Designing a nanobody against a Hymenobacter winged helix-turn-helix DNA-binding protein

Target sequence: MQPIETTATPADLRLLLPHGAIADIARNLKMSHTAVSKALQKARPAHPAVAEAIRLIKEAGSQAVLHDLNLLNQ

Starting nanobody (VHH) sequence: QVQLQESGGGVVGPGGSLRLACAFSGRTSNIVNHAWFRQTPGEERDFVAAIEVALGIISYGDFVEGRFTITRDNAKNTVNLQMNFLKPEDTADYYCAAFTEESSGGMYVYWGQGTQVTVSS

In silico complex, binder last:
Amino acid sequence: MQPIETTATPADLRLLLPHGAIADIARNLKMSHTAVSKALQKARPAHPAVAEAIRLIKEAGSQAVLHDLNLLNQ
Amino acid sequence: QVQLQESGGGVVGPGGSLRLACAFSGRTSNIVNHAWFRQTPGEERDFVAAIEVALGIISYGDFVEGRFTITRDNAKNTVNLQMNFLKPEDTADYYCAAFTEESSGGMYVYWGQGTQVTVSS
């Protein structure tokens, strides 16, 4: 089991995203992949692509914690 | 179902001001962000400003340079864009958008039809 650790900097949200997330964000917000990628690079907190990316990162982290708790109850 | 209607566009000289309004209605309780984008023919929509609903966090595009202010009026169900010191480069169609959080956990976007801003001498 690998440690839960990331080396990504705060300015590079793209490294924290689940696979396919940029394409999903682009489709859902009707933006190009390039426009989403640039928005995430700039990391403006109220930008809708950034807000959605942060939500996806938090959701993935919460699911990982819940999974670990379920293992402990076994 | 969120409905959006922009207003306040028009023609103004350089250095002038305009106030855009975006009226939103329908199922508005799920809205988590409001934004303004702008578009010129042949270009992608460019980010102007956004406000996050729960905490009121605001972001602007680089070209705004302190000239525009986004506000949300909960009582009137509007999001406004005050645009000061307008430049010819600000000429575009301005679109408001509302972003909803769905029960499935995804975000969905609703776009207005746009309002034209023209800055010319």

The site comprised the target's Arg44–His47 loop, the helix carrying Pro48, Glu52 and Arg55, the Asn28–Ser32 stretch and Lys42. The nanobody met it with all three CDRs and several framework residues. Numbering is sequential along each chain, not by an antibody scheme. All structures and binding changes described here were computed, not measured.

1. The first candidate carried N33I in CDR1, where Asn33 hydrogen-bonded to the backbone of target Ala46. It ranked about level with the starting design, which remained the parent, the design on which further replacements were made. Ile33 packed against target Pro48, while binder Val109 lost contact with target Lys30. The new nonpolar contact probably just offset these losses.

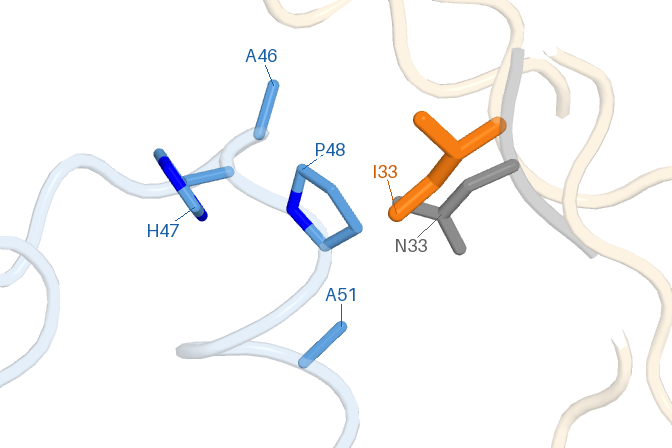
N33I, with the old side chain in gray, the new one in orange, and target Ala46, His47, Pro48 and Ala51 in blue. Each close-up shows one of several predicted models, with close polar atoms joined by dashes; the text follows the consensus of the predictions, so the two can differ.

2. N33E/I57T/G105L changed that asparagine, CDR2's Ile57, which rested on target Pro45, and CDR3's Gly105, which grazed target Arg55. Predicted binding was far weaker, and the parent was kept. No reliable pose emerged. A carboxylate near the target's backbone may have been unfavorable, but no single replacement could be blamed.

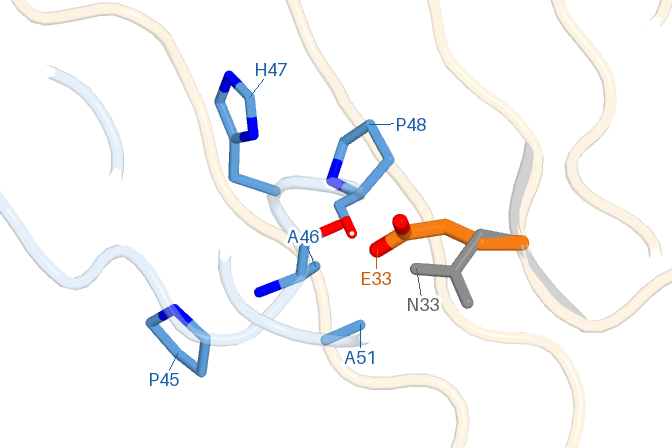
N33E laid onto the parent's pose, near target Ala46 and Pro48.

3. V32D replaced a CDR1 valine that had no lasting target contact. The candidate ranked worse and was dropped. Asp32 did form a salt bridge with target Arg55, but perhaps this failed to repay the cost of stripping water from both charges.

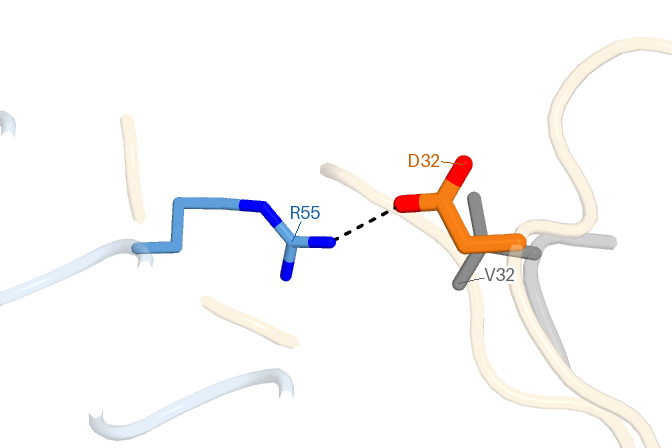
V32D beside target Arg55.

4. N33Q/A50F/E52I altered the binder around target Ala46, which Asn33 hydrogen-bonded to, CDR2's Ala50 packed against and CDR2's Glu52 brushed. Predicted affinity was much lower, so the parent stayed. The complex could not be modelled with confidence. A phenyl ring in place of a methyl group may have crowded the target loop.

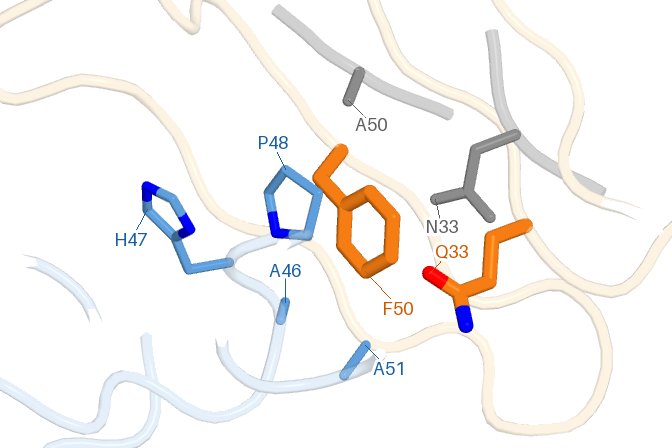
A50F and N33Q near target Ala46, His47 and Pro48.

5. F99I replaced a CDR3 phenylalanine lying against target Leu29 and Pro48. Predicted binding was stronger, and this candidate became the parent. Ile99 kept only the Pro48 contact, but binder Ala35 now reached target Pro48, binder Phe37 met target Met31, and binder Glu44 hydrogen-bonded to the backbone of target Ser32. The smaller side chain probably let the surrounding surface settle closer.

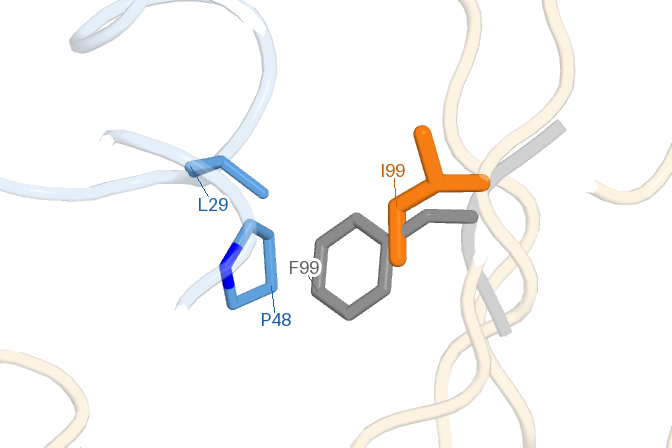
F99I beside target Leu29 and Pro48.

6. N33I/I57S/E101L replaced Asn33 at target Ala46, Ile57 on target Pro45, and CDR3's Glu101, which formed a salt bridge with target Arg55. The set was expected to reduce affinity and was not kept. Ile33 packed against target Pro48, but Ser57 and Leu101 only skimmed the target. Losing the proline packing, the salt bridge or both plausibly outweighed new framework contacts.

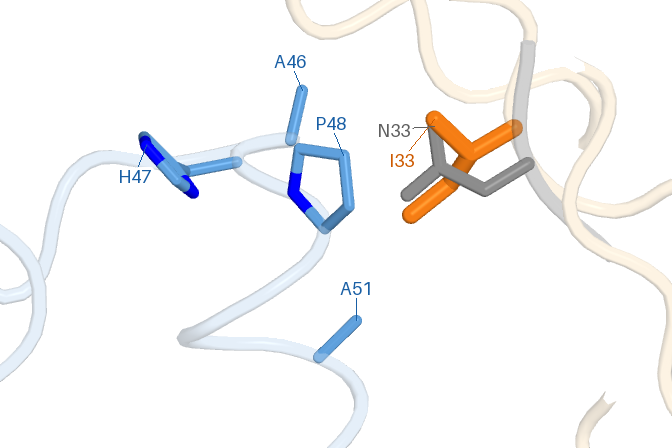
N33I with target Ala46, Pro48 and Ala51.

7. N33I/E102S/G105R combined the change at Asn33, still bonded to target Ala46, with replacements at two CDR3 positions that lacked steady contacts. It ranked better, and all three were carried forward. Ile33 lay on target Pro48, and binder Arg45 made a backbone-to-backbone hydrogen bond with target Lys30. Both contacts had also appeared in candidate 6, and neither Ser102 nor Arg105 engaged the target, so the contacts did not explain the gain.

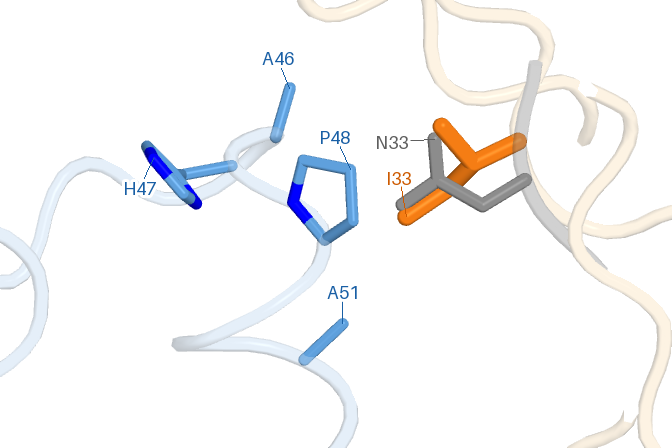
N33I near target Ala46, His47 and Pro48.

8. M107L changed a CDR3 methionine that lay against target Asn28 and Glu52. Predicted affinity was far lower, and methionine was retained. Leu107 left target Asn28 and sat against target Ala51, Glu52 and Arg55, while binder Arg45 came near the like charge of target Lys30. Branched leucine apparently could not match methionine's flexible reach.

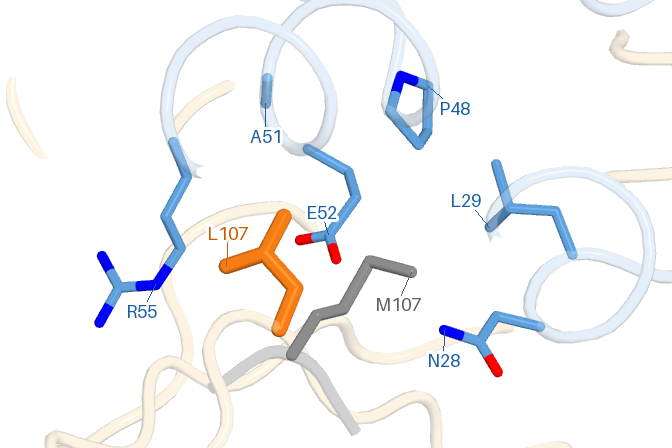
M107L among target Asn28, Ala51, Glu52 and Arg55.

9. I33Y/I57Y/G106Q replaced Ile33 on target Pro48, Ile57 on target Pro45 and Ala46, and Gly106, at the edge of target Arg55. This candidate ranked far worse and was discarded. Tyr33 spread over target Ala46, Pro48 and Ala51, binder Phe37 lost its hold on that proline, and Tyr57 and Gln106 made only glancing contact. The rings may have disturbed the fit, though their effects were not isolated.

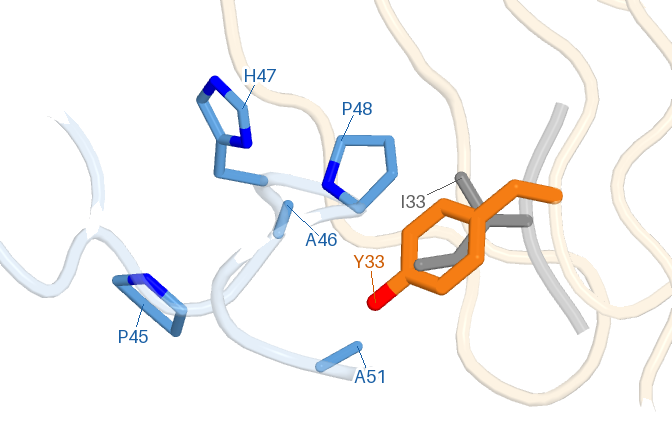
I33Y beside target Ala46, Pro48 and Ala51.

10. V32D/E52R/L55G changed binder Glu52, which brushed target Ala46, along with Val32 and Leu55, which had no steady contacts. Predicted affinity was higher, making this the new parent. Arg52 hydrogen-bonded to the backbone of target Pro45 and packed against target Ala46, while Asp32 and Gly55 stayed off the target. Arginine can donate to a backbone carbonyl and glutamate cannot, so it was a plausible contributor, although never tested alone.

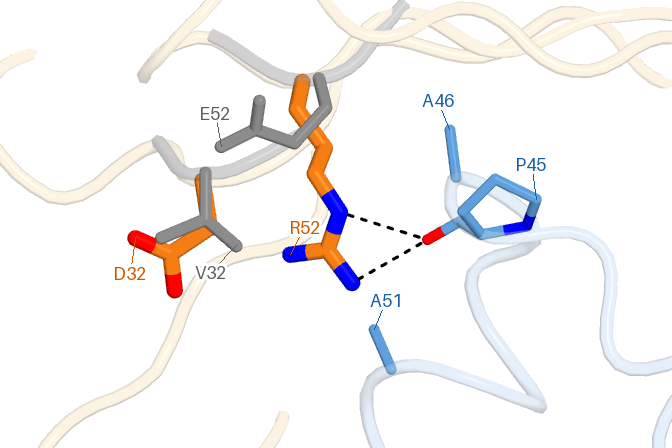
E52R and V32D with target Pro45, Ala46 and Ala51.

11. A35M/R52I/M107R replaced Ala35, which grazed target Pro48, Arg52 at target Pro45 and Ala46, and Met107 against target Asn28, Leu29 and Glu52. Predicted binding was much weaker, and the parent stood. With no dependable pose, crowding at binder position 35 and loss of the methionine's fit were only possible explanations.

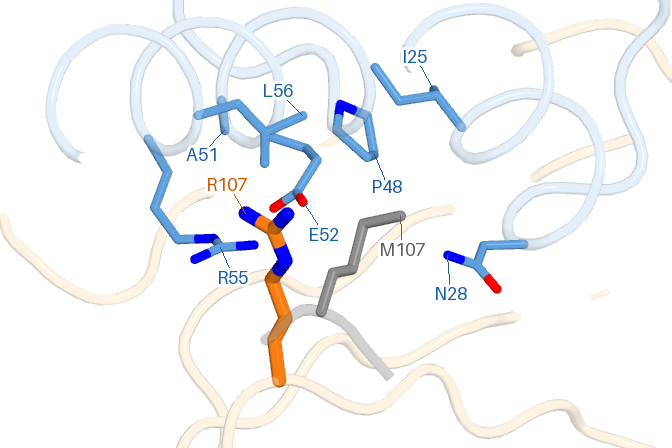
M107R laid onto the parent's pose, near target Asn28, Glu52 and Arg55.

12. I33F/S59R/I99P changed both isoleucines on target Pro48, plus CDR2's Ser59, which hydrogen-bonded to the backbone of target Ala46. It ranked far worse and was set aside. Its placement on the target was uncertain. Arginine may have been too long for serine's space, phenylalanine may have fitted poorly, or proline may have distorted CDR3.

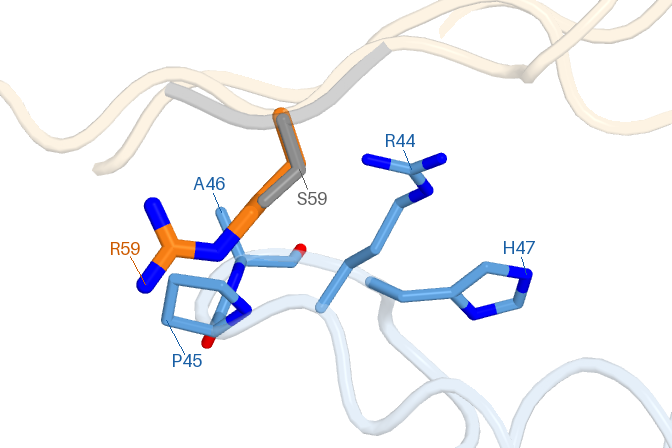
S59R laid onto the parent's pose, beside target Arg44 to His47.

13. A54S/E101L/S103L replaced Glu101, the partner of target Arg55, and two residues without lasting contacts. Predicted affinity was essentially unchanged, and the parent was kept. Leu101 packed against target Ala51 and Glu52, and Leu103 lightly touched target Arg55 and Glu59. This packing, absent in candidate 6, may have compensated for the lost salt bridge.

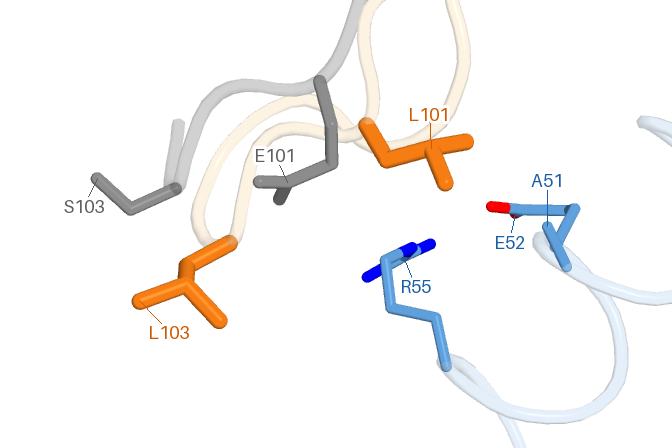
E101L and S103L near target Ala51, Glu52 and Arg55.

14. I33R/R52T/I99V altered Ile33 and Ile99, both on target Pro48, and Arg52, bonded to target Pro45. The candidate ranked about the same and did not displace the parent. Arg33 hydrogen-bonded to the backbone of target Pro45 and Ala46 and, like Val99, packed against target Pro48, while Thr52 lay on target Ala46. The new arginine seemed to take over the old one's role.

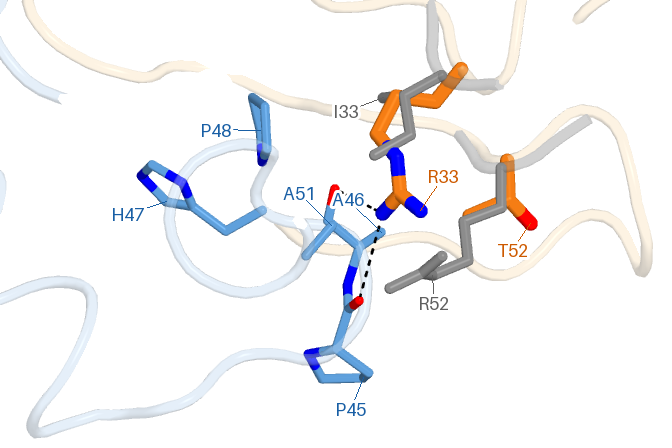
I33R and R52T beside target Pro45, Ala46 and Pro48.

15. I57L/I58Y/V109L replaced Ile57 on target Pro45, Ile58, which scarcely reached target Ala46, and CDR3's Val109 on target Asn28. Together they were expected to reduce affinity sharply, and none was kept. No trustworthy pose was found. All three positions stayed largely hydrophobic, which suggested that shape mattered.

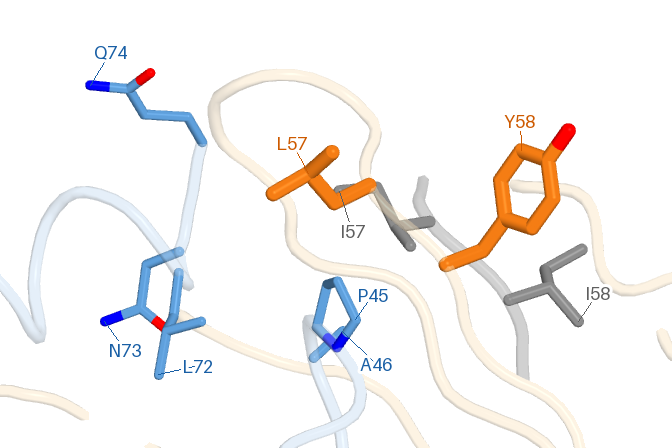
I57L and I58Y with target Pro45, Ala46 and Leu72 to Gln74.

16. I99F restored the original phenylalanine where Ile99 packed against target Pro48. Predicted binding was far weaker, so isoleucine stayed. Phe99 again touched target Leu29 and Pro48, but binder Phe37 and Glu44 lost their packing on target Met31. Despite some gains elsewhere, this mirrored candidate 5 and supported the inference that the ring hindered close framework packing.

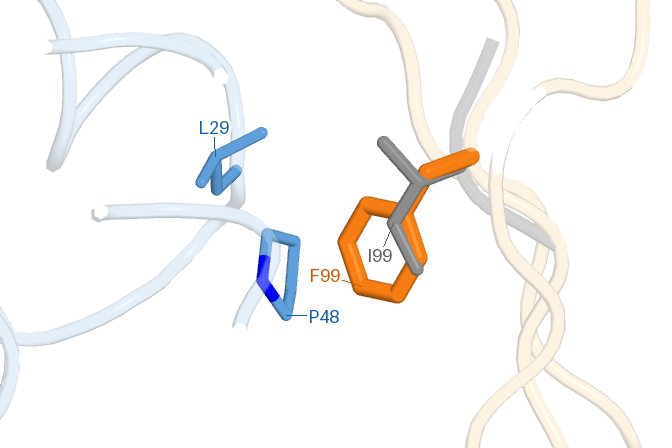
I99F, with the parent laid onto the new pose, beside target Leu29 and Pro48.

The best design was candidate 10, which differed from the start by V32D/N33I/E52R/L55G/F99I/E102S/G105R. It ranked far better than the starting nanobody, and its interface was predicted with confidence.

Final sequence: QVQLQESGGGVVGPGGSLRLACAFSGRTSNIDIHAWFRQTPGEERDFVAAIRVAGGIISYGDFVEGRFTITRDNAKNTVNLQMNFLKPEDTADYYCAAITESSSRGMYVYWGQGTQVTVSS

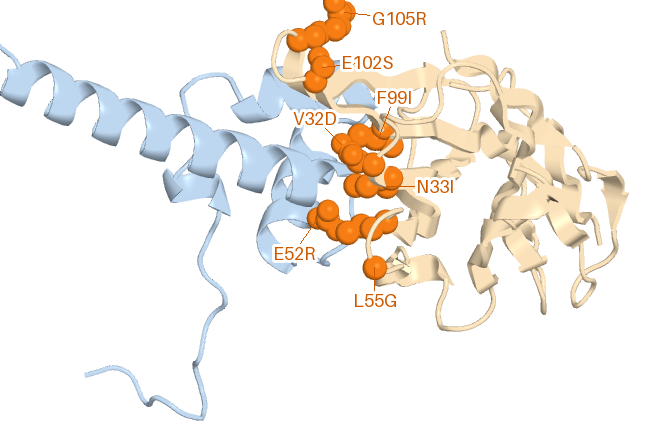
The final complex, with the target in pale blue, the binder in pale orange and side chains that differ from the start as orange spheres.

The predictions favored a close nonpolar fit around target Pro48, supplied by binder Ile33, Phe37, Phe47 and Ile99. Single replacements gave the clearest preferences: a compact aliphatic side chain over phenylalanine at 99, and methionine over leucine at 107, against target Asn28, Leu29 and Glu52.

They also favored hydrogen bonds to the target's loop backbones, from binder Arg45, Ser59, Tyr60 and an arginine at 52 or 33, with small Ala50 and branched Ile57 packing alongside. Acidic binder residues met basic ones, Asp62 pairing with target Lys42 and Arg44 and Glu101 with target Arg55, although the latter was replaceable in one combination.

Sets that put aromatic rings at binder positions 33, 50 or 57, long side chains at 35 or 59, or small polar ones at 57 were disfavored, though individual blame remained uncertain. An added salt bridge or a broader contact did not by itself ensure higher predicted affinity.